Nanobody variants against a putative phosphoglycerate mutase

The target is a putative phosphoglycerate mutase from Actinomycetes.

Target sequence: MGTLILVRHAQAEDHETSDPALSDEGRRQAALLGSRLTNSSASAILHGSRRRARQTAEVVAELLHVPLQQTTLLEDRTPFPSLERWDDYPPHRWGFLKGTPEAERDINGEALAEAWRELTARSRDSTLIAVTHAFVVGSFVSHALDAPSDAWMKLPIANTSITELQYSSGEWSAMTVNDTHHLDSL

Starting nanobody sequence: QLQLVESGGGLVQAGGSLRLSCTASGFAYIMGWFRQGPGKEREFVASIEWMSGSTYYADSVKGRFTISRDNAKNTLYLQMNSLKSEDTAVYYCATRFGRGGTVLRPESYDYWGKGTRVTVSS

The predicted pose of the binder on its target:
């Protein structure tokens, strides 16, 4: 039995810089997240390259004393339709899609699908914590559930939320999605 | 095209509370509240990320104001508690589709409501 614990990074500062650090609120969120995860039995914490993901992962790693590893599998990616696939999305969502920064556009979700396959292969017999971004978490949940191409847009994923996916009997199940119980004290 | 309609403004005594509402006719990525006091420029109050509920607050309102939304009603709320005379302003609902830019600047928003007036008396 394997477990993949998906975490959206804590709140970043709202600056004009291209890669802001965690805000003061984000640091409080990350501390509460780390305290909640102390019992997870995770073998490693993975994160993407953005400061907000790295700093969130660092706070958790300090509390859990487990290896920390950066990976391109957890970069900030958003599924984005090729020209012939816009009809996979309802028209009222097209404004949001067009606003997706070019660097984050994952044409037809192909990079996210590959990341899903590679991460799930690593977590079949262990527990991994993956600190990443809202639409990456939404995409991985969609893959676990064999959901339609646009399902990631329907999943609210909050800063430091916990989404737990478990592998058993040849398939993945979503045990919890977008759980923020550790933030109730804020 | 996209319509934003604010309501809930009025006259209230200092220390009192009001709840503002803003109904949107379409999808948005970020929604926010701004305000413009007498003789002042429009200033940021609070914002919420549509999908996640992630929020930002101006320092002047943090701890007193709460932004929230109801997805089913496509409605944004601003709960204003412990009101002060300095909170007297026209309050505007705003929205943007795009993900880039700061939530703090009015020019980062694509659509604006007409505003609702809040007057806090001593």
């Amino acid at each position: 039995m394997g477990t993949l614990i998906l975490v959206r990074h804590a709140q970043a500062e709202d600056h004009e810089t291209s890669d802001p650090a965690l805000s003061d609120e984000g640091r409080r969120q990350a501390a509460l997240l780390g305290s909640r995860l102390t019992n997870s039995s995770a073998s490693a914490i993975l994160h993407g390259s953005r400061r907000r993901a790295r700093q969130t992962a660092e706070v958790v790693a300090e509390l859990l004393h487990v290896p920390l590893q950066q990976t391109t599998l957890l970069e900030d990616r958003t599924p984005f339709p090729s020209l012939e696939r816009w009809d996979d999305y309802p028209p009222h969502r097209w404004g949001f899609l067009k606003g997706t920064p070019e660097a984050e556009r994952d044409i037809n979700g192909e990079a996210l699908a590959e990341a899903w396959r590679e991460l799930t292969a690593r977590s079949r017999d262990s527990t991994l914590i993956a600190v990443t971004h809202a639409f990456v978490v939404g995409s991985f949940v969609s893959h676990a559930l064999d959901a339609p191409s646009d399902a990631w847009m329907k999943l609210p994923i909050a800063n430091t939320s916990i989404t737990e996916l478990q592998y058993s009997s040849g398939e993945w199940s979503a045990m919890t999605v977008n759980d923020t119980h550790h933030l109730d004290s804020l | 095209q996209l319509q934003l309609v604010e309501s809930g403004g009025g006259l209230v005594q200092a220390g009192g509370s009001l709840r503002l509402s803003c109904t949107a006719s379409g999808f948005a990525y970020i929604m926010g509240w701004f305000r413009q006091g007498p003789g002042k420029e429009r200033e940021f109050v609070a914002s919420i990320e549509w999908m996640s509920g992630s929020t930002y607050y101006a320092d002047s309102v943090k701890g007193r104001f709460t932004i929230s939304r109801d997805n089913a009603k496509n409605t944004l709320y601003l709960q204003m508690n412990s009101l002060k005379s300095e909170d007297t302003a026209v309050y505007y609902c705003a929205t943007r589709f795009g993900r880039g830019g700061t939530v703090l600047r009015p020019e980062s928003y694509d659509y604006w409501g007409k505003g609702t007036r809040v007057t806090v008396s001593s």

Every structure and every change in binding here is computed, not measured.

Q: Is predicted binding to the target diminished in the nanobody's Phe97→Glu mutant?

A: No, it is undiminished. Either side chain rests against Gly95 in a target helix, suggesting that the aromatic ring is dispensable. The starting design remains the template, the best design so far, on which each mutant is built.

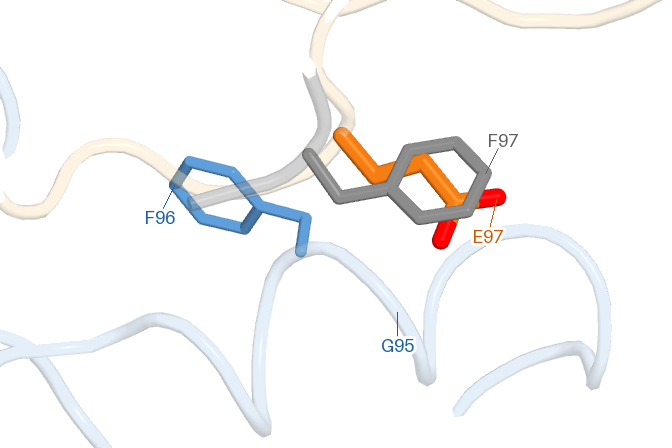
Phe97→Glu beside target Gly95 and Phe96, with the old side chain gray, the new one orange and target residues blue. Only one of the repeated predictions is pictured each time, with dashes for its possible hydrogen bonds; the text goes by what most predictions agree on, which may be fewer bonds.

Q: Does Arg99→Lys reduce predicted binding?

A: No, it increases it. Arginine hydrogen-bonds to target Thr78 and forms a salt bridge with target Glu104. Lysine gives up that hydrogen bond but bridges to target Asp76 as well as Glu104, while binder Gly100 gains a backbone bond to target Gly99. The compact amine may fit this acidic site better, despite target Arg52 nearby. This mutant becomes the template.

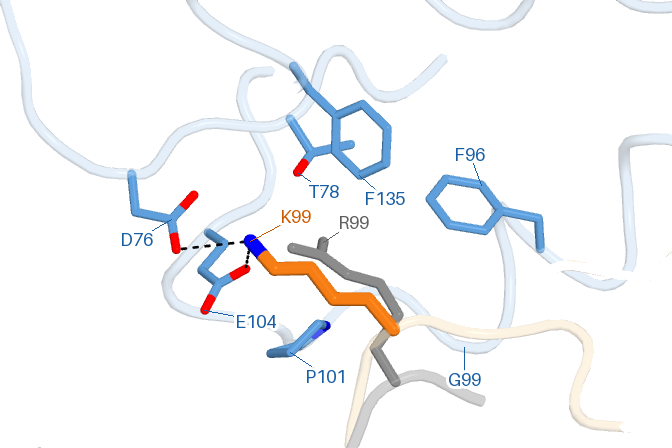
Arg99→Lys among target Asp76, Thr78, Phe96 and Glu104.

Q: I'm curious: is Ser54→Tyr/Gly100→Met expected to hold the target more firmly than the template does?

A: No, far less firmly. In the template, Ser54 hydrogen-bonds to target Asn159 and Gly100 to target Gly99. The mutant cannot be placed reliably on the target, so crowding by the larger side chains is only a guess.

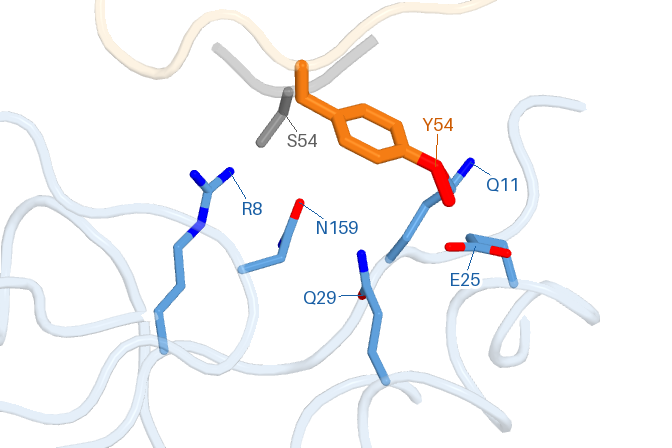
Ser54→Tyr near target Arg8, Gln11 and Asn159.

Q: Does Ser52→Asp/Thr102→Tyr undermine what the template does well?

A: Yes, it is predicted to undermine it severely. Binder Ser52 originally touches target Ala158, and binder Thr102 hydrogen-bonds to target Asp14. No dependable model of the new complex emerges, and neither edit can be blamed alone.

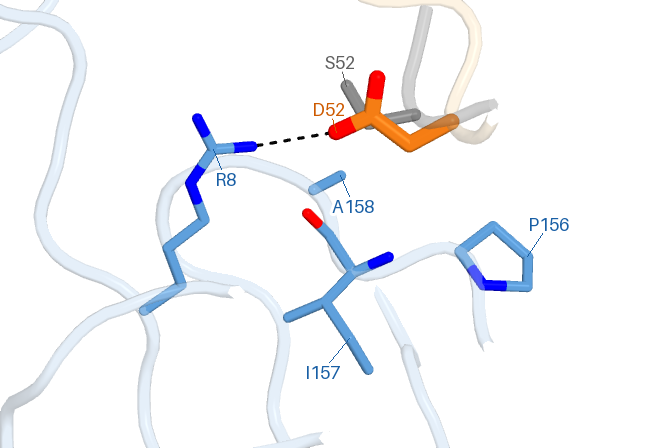
Ser52→Asp near target Arg8, Pro156 and Ala158.

Q: Would Met51→Arg/Thr55→Asn make the binder better?

A: Probably not; predicted binding looks unchanged. Arginine keeps methionine's contact with target Pro156 and adds a hydrogen bond to the backbone of target Lys154, but repulsion from target Arg93 may offset that. Binder position 55 keeps its backbone bond to target Gln11. The template stays.

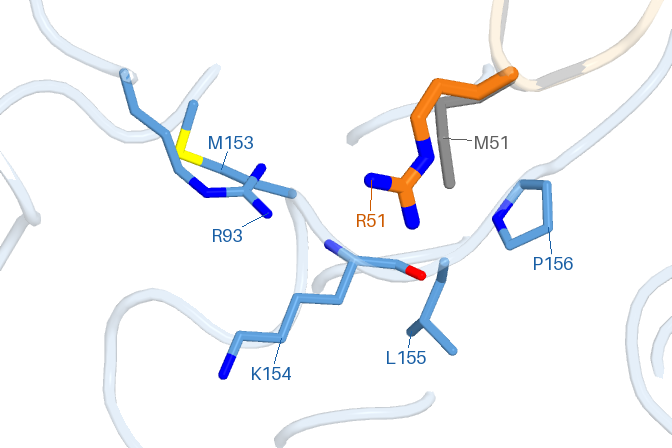
Met51→Arg beside target Arg93, Lys154 and Pro156.

Q: For binding to the target, is Tyr56→Arg/Gly100→Asp an upgrade or a downgrade?

A: A predicted downgrade. Arginine preserves tyrosine's contacts with target Gln11, Ala12 and Asp14. Aspartate loses glycine's backbone bond and sits near target Glu104, where like charges may repel. Binder Thr55 also loses its bond to target Gln11. The effects of the edits cannot be separated.

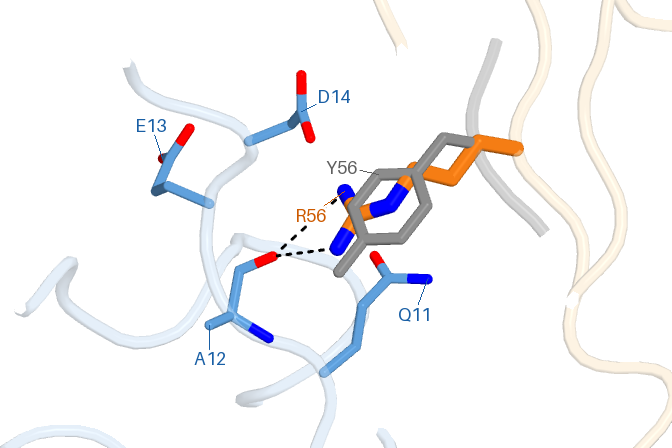
Tyr56→Arg along target Gln11, Ala12, Glu13 and Asp14.

Q: Is modelled binding diminished in the Glu49→Gln mutant?

A: Yes, greatly diminished. Glutamate forms a salt bridge with Arg8 on a target strand, whereas glutamine only grazes that residue. Because this lone edit removes the charge while nearly preserving size, the charge pair appears to anchor the interface.

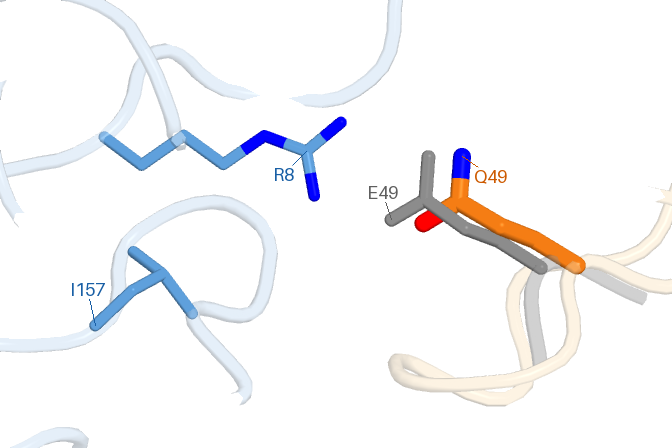
Glu49→Gln beside target Arg8 and Ile157.

Q: Does Tyr29→Leu/Thr102→Val reduce computed binding?

A: Yes, it reduces it sharply. Tyrosine lies against target Phe96 and Phe135, but leucine reaches only Phe96. Valine touches target Asp14, His15 and Glu16, yet lacks the hydroxyl for threonine's hydrogen bond to Asp14. Either loss could be responsible.

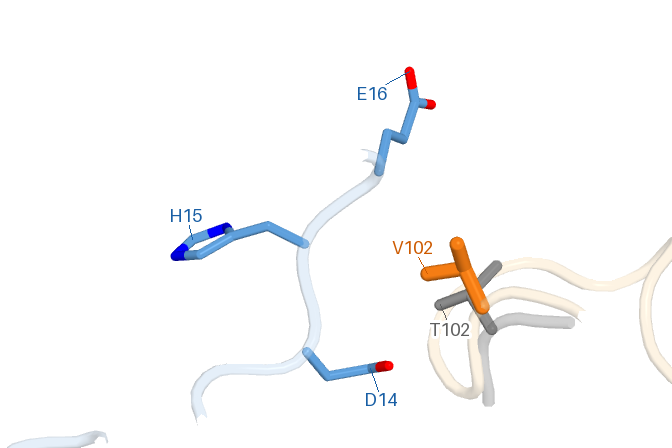
Thr102→Val along target Asp14, His15 and Glu16.

Q: I would appreciate your insight: does Gly100→Asp/Arg105→His leave the target bound more firmly than the template does?

A: No, much less firmly, by prediction. Aspartate again approaches the like charge of target Glu104, and histidine replaces arginine's salt bridge to target Glu16 with a hydrogen bond. Binder Thr55 and Tyr56 lose hydrogen bonds too. Poorer charge matching plausibly contributes.

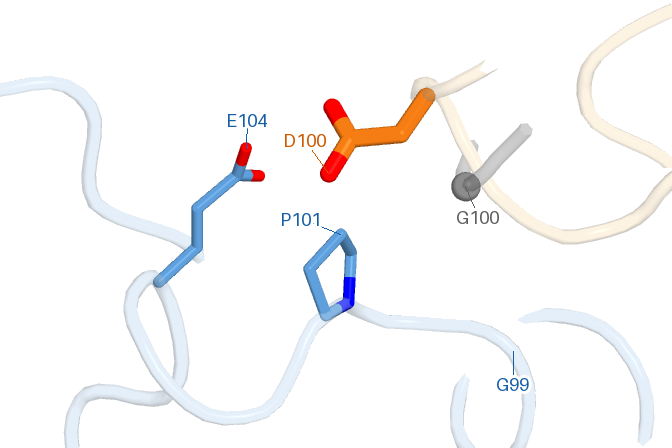
Gly100→Asp near target Gly99, Pro101 and Glu104.

Q: Does Lys99→Ile/Gly100→Leu undermine the template's predicted hold on the target?

A: Yes, drastically. The modelling gives no trustworthy arrangement, so the new contacts are unknown. Isoleucine cannot supply lysine's salt bridges to target Asp76 and Glu104, and leucine may not fit where glycine does.

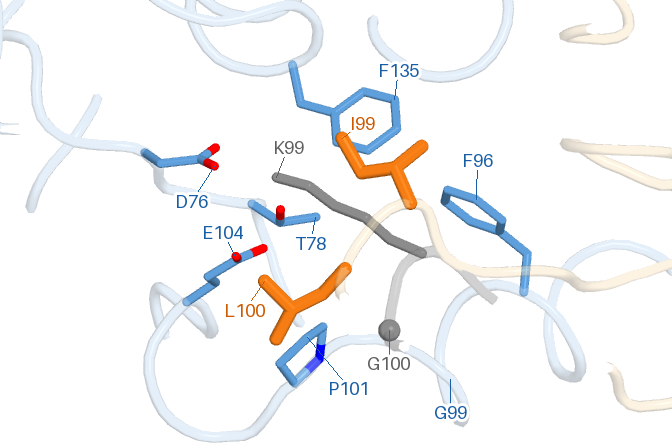
Lys99→Ile/Gly100→Leu among target Asp76, Gly99 and Glu104.

Q: Would Phe27→Val/Val103→Phe make the binder better?

A: Probably not; expected binding is about the same. Binder position 27 lets go of target Arg93 but still meets target His92. Binder position 103 bonds to target Asp14 through its backbone, which may explain why it accepts a different side chain. Neither edit is kept.

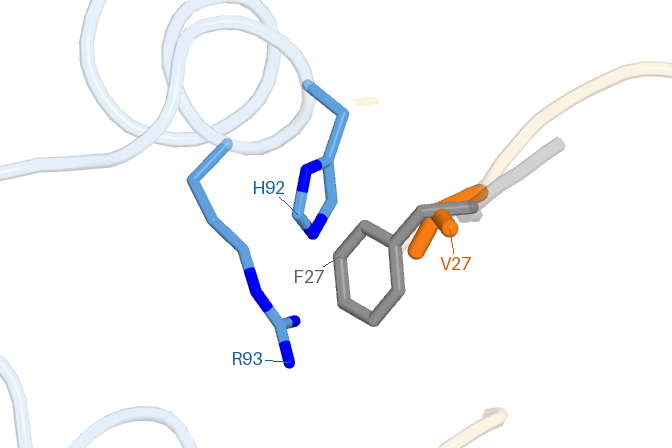
Phe27→Val beside target His92 and Arg93.

Q: Is Thr55→Ile/Phe97→Leu an upgrade or a downgrade for binding?

A: An upgrade, as computed. Isoleucine keeps threonine's backbone bond to target Gln11, and leucine takes over phenylalanine's place against target Gly95. Binder Lys99 loses touch with target Phe96. These contacts do not explain the gain, and both edits enter the template together.

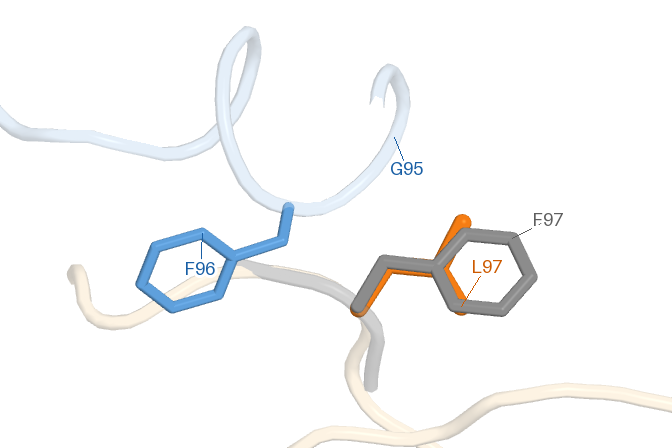
Phe97→Leu beside target Gly95 and Phe96.

Q: Is predicted binding diminished in the Met51→Ser mutant?

A: No, it is undiminished. Serine gives up methionine's contact with target Lys154, but hydrogen-bonds to target Arg8 and touches target Pro156 and Ile157. Binder Trp50 now meets target Lys154 and Leu155, while binder Gly100 loses its backbone bond. Gains and losses seem to balance, and the template keeps methionine.

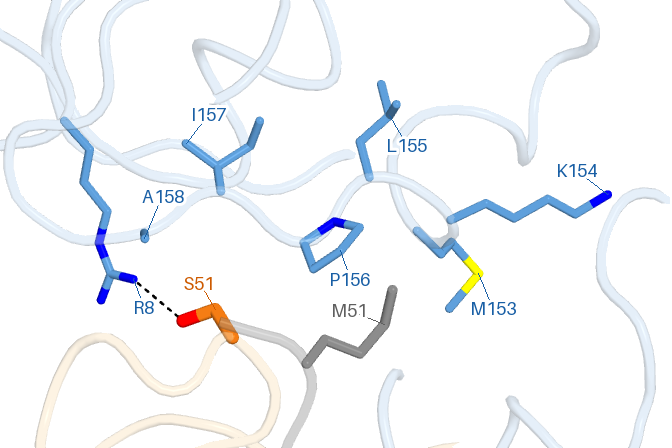
Met51→Ser among target Arg8, Lys154, Pro156 and Ile157.

Q: Does Met51→Phe/Lys99→Arg reduce modelled binding?

A: Yes, by a wide margin. Phenylalanine retains target Pro156 but loses target Lys154, and binder Ser52 and Gly100 lose contacts. Arginine here bridges to target Asp76 and Glu104 just as lysine does, so those bridges alone cannot explain lysine's earlier advantage. Extra bulk at either position may be the trouble.

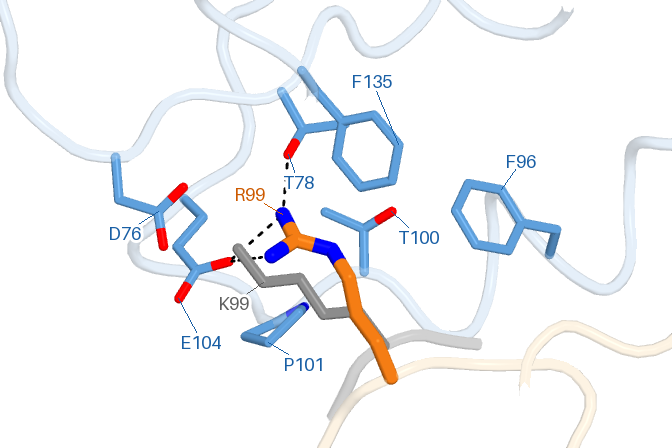
Lys99→Arg among target Asp76, Thr78, Glu104 and Phe135.

Q: I'm curious: does Met51→Gly/Ser52→Gly bind the target more firmly than the template does?

A: Yes, it is predicted to bind more firmly. Packing against target Lys154, Pro156 and Ala158 gives way to hydrogen bonds between backbones, from binder Gly51 to target Ala158 and from binder Gly52 to target Asn159. Binder Trp50 settles onto target Leu155 and Pro156. Removing the side chains probably lets the main chains draw together. The pair joins the template.

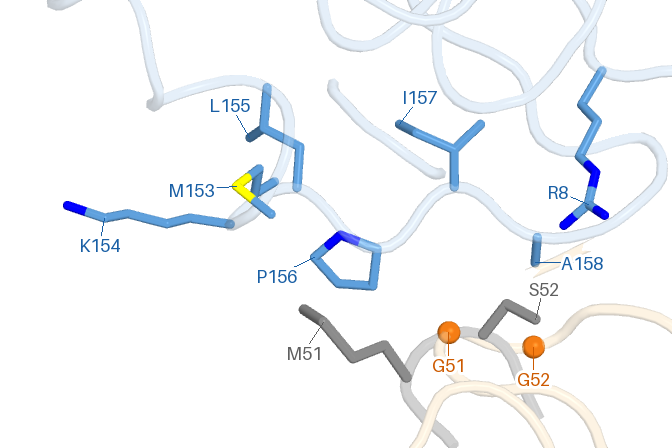
Met51→Gly/Ser52→Gly beside target Lys154, Pro156 and Ala158.

Q: Does Glu49→Trp/Trp50→Gln undermine what the template does well?

A: Yes, predicted binding falls steeply. The new tryptophan lies against target Arg8, Ala134 and Ile157 but cannot form glutamate's salt bridge. Glutamine loses the contact with target Leu155, and the backbone bonds of binder Gly51 and Gly52 vanish. This fits a need for charge at binder position 49, though both edits may contribute.

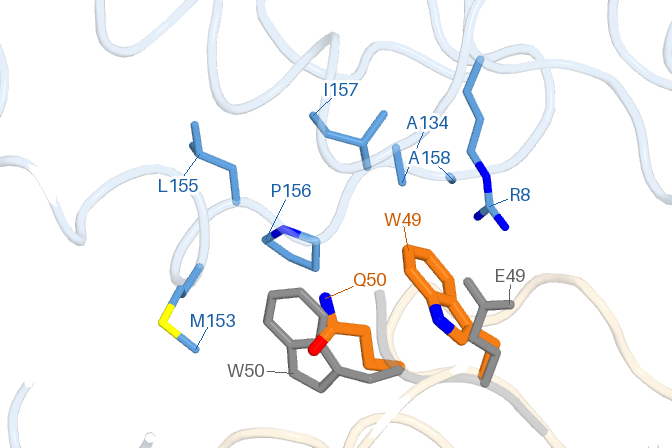
Glu49→Trp/Trp50→Gln among target Arg8, Leu155, Pro156 and Ile157.

Q: Would Tyr56→Phe make the binder better?

A: Probably not; computed binding looks unchanged. Tyrosine's hydrogen bonds to the backbone of target Ala12 and Glu13 disappear, while the ring still leans on target Glu13 and Asp14. The hydroxyl seems to add little, and the template is retained.

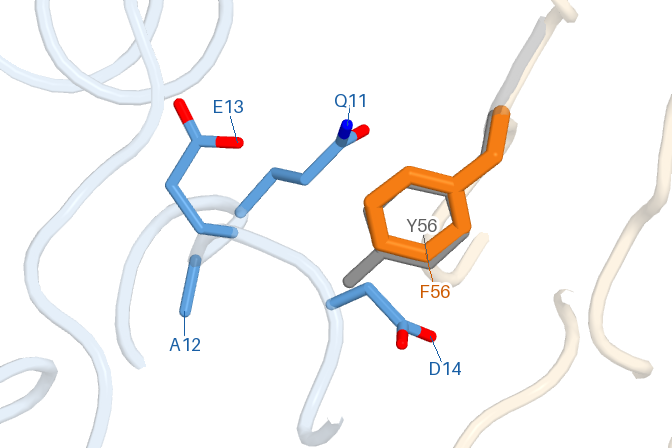
Tyr56→Phe along target Ala12, Glu13 and Asp14.

The best design overall carries Met51→Gly/Ser52→Gly/Thr55→Ile/Phe97→Leu/Arg99→Lys. It is predicted to bind far better than the start, and its interface is modelled with confidence.

Final sequence: QLQLVESGGGLVQAGGSLRLSCTASGFAYIMGWFRQGPGKEREFVASIEWGGGSIYYADSVKGRFTISRDNAKNTLYLQMNSLKSEDTAVYYCATRLGKGGTVLRPESYDYWGKGTRVTVSS

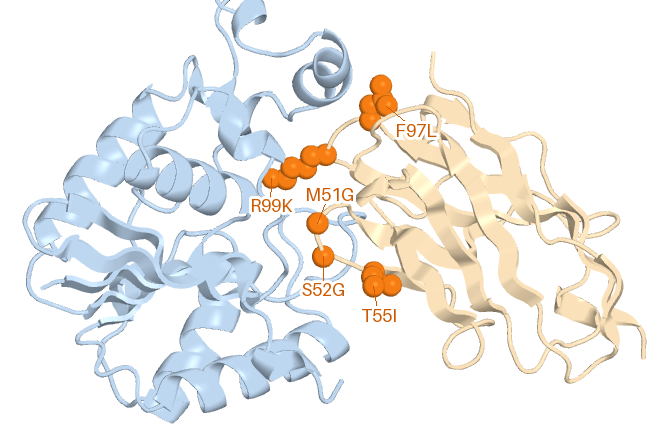
The final complex, with the target pale blue, the binder pale orange and side chains that differ from the start as orange spheres.

The predictions favor matched charges: binder Glu49 against target Arg8, and lysine in preference to arginine at binder position 99, beside target Asp76 and Glu104. They also favor glycines together at binder positions 51 and 52, bonding to the target backbone at Ala158 and Asn159, with binder Trp50 packed alongside.

Binder positions 55 and 103 bond through their backbones and appear tolerant of other side chains. Binder Ile55 and Leu97 are favored as a pair, and either tyrosine or phenylalanine serves at position 56.

The predictions argue most clearly against removing the binder's charge at position 49. More tentatively, since these edits are tested only in pairs, they discourage bulk or negative charge at binder position 100, and replacing the binder's aromatic Tyr29, small polar Ser54 and Thr102, or positive Arg105.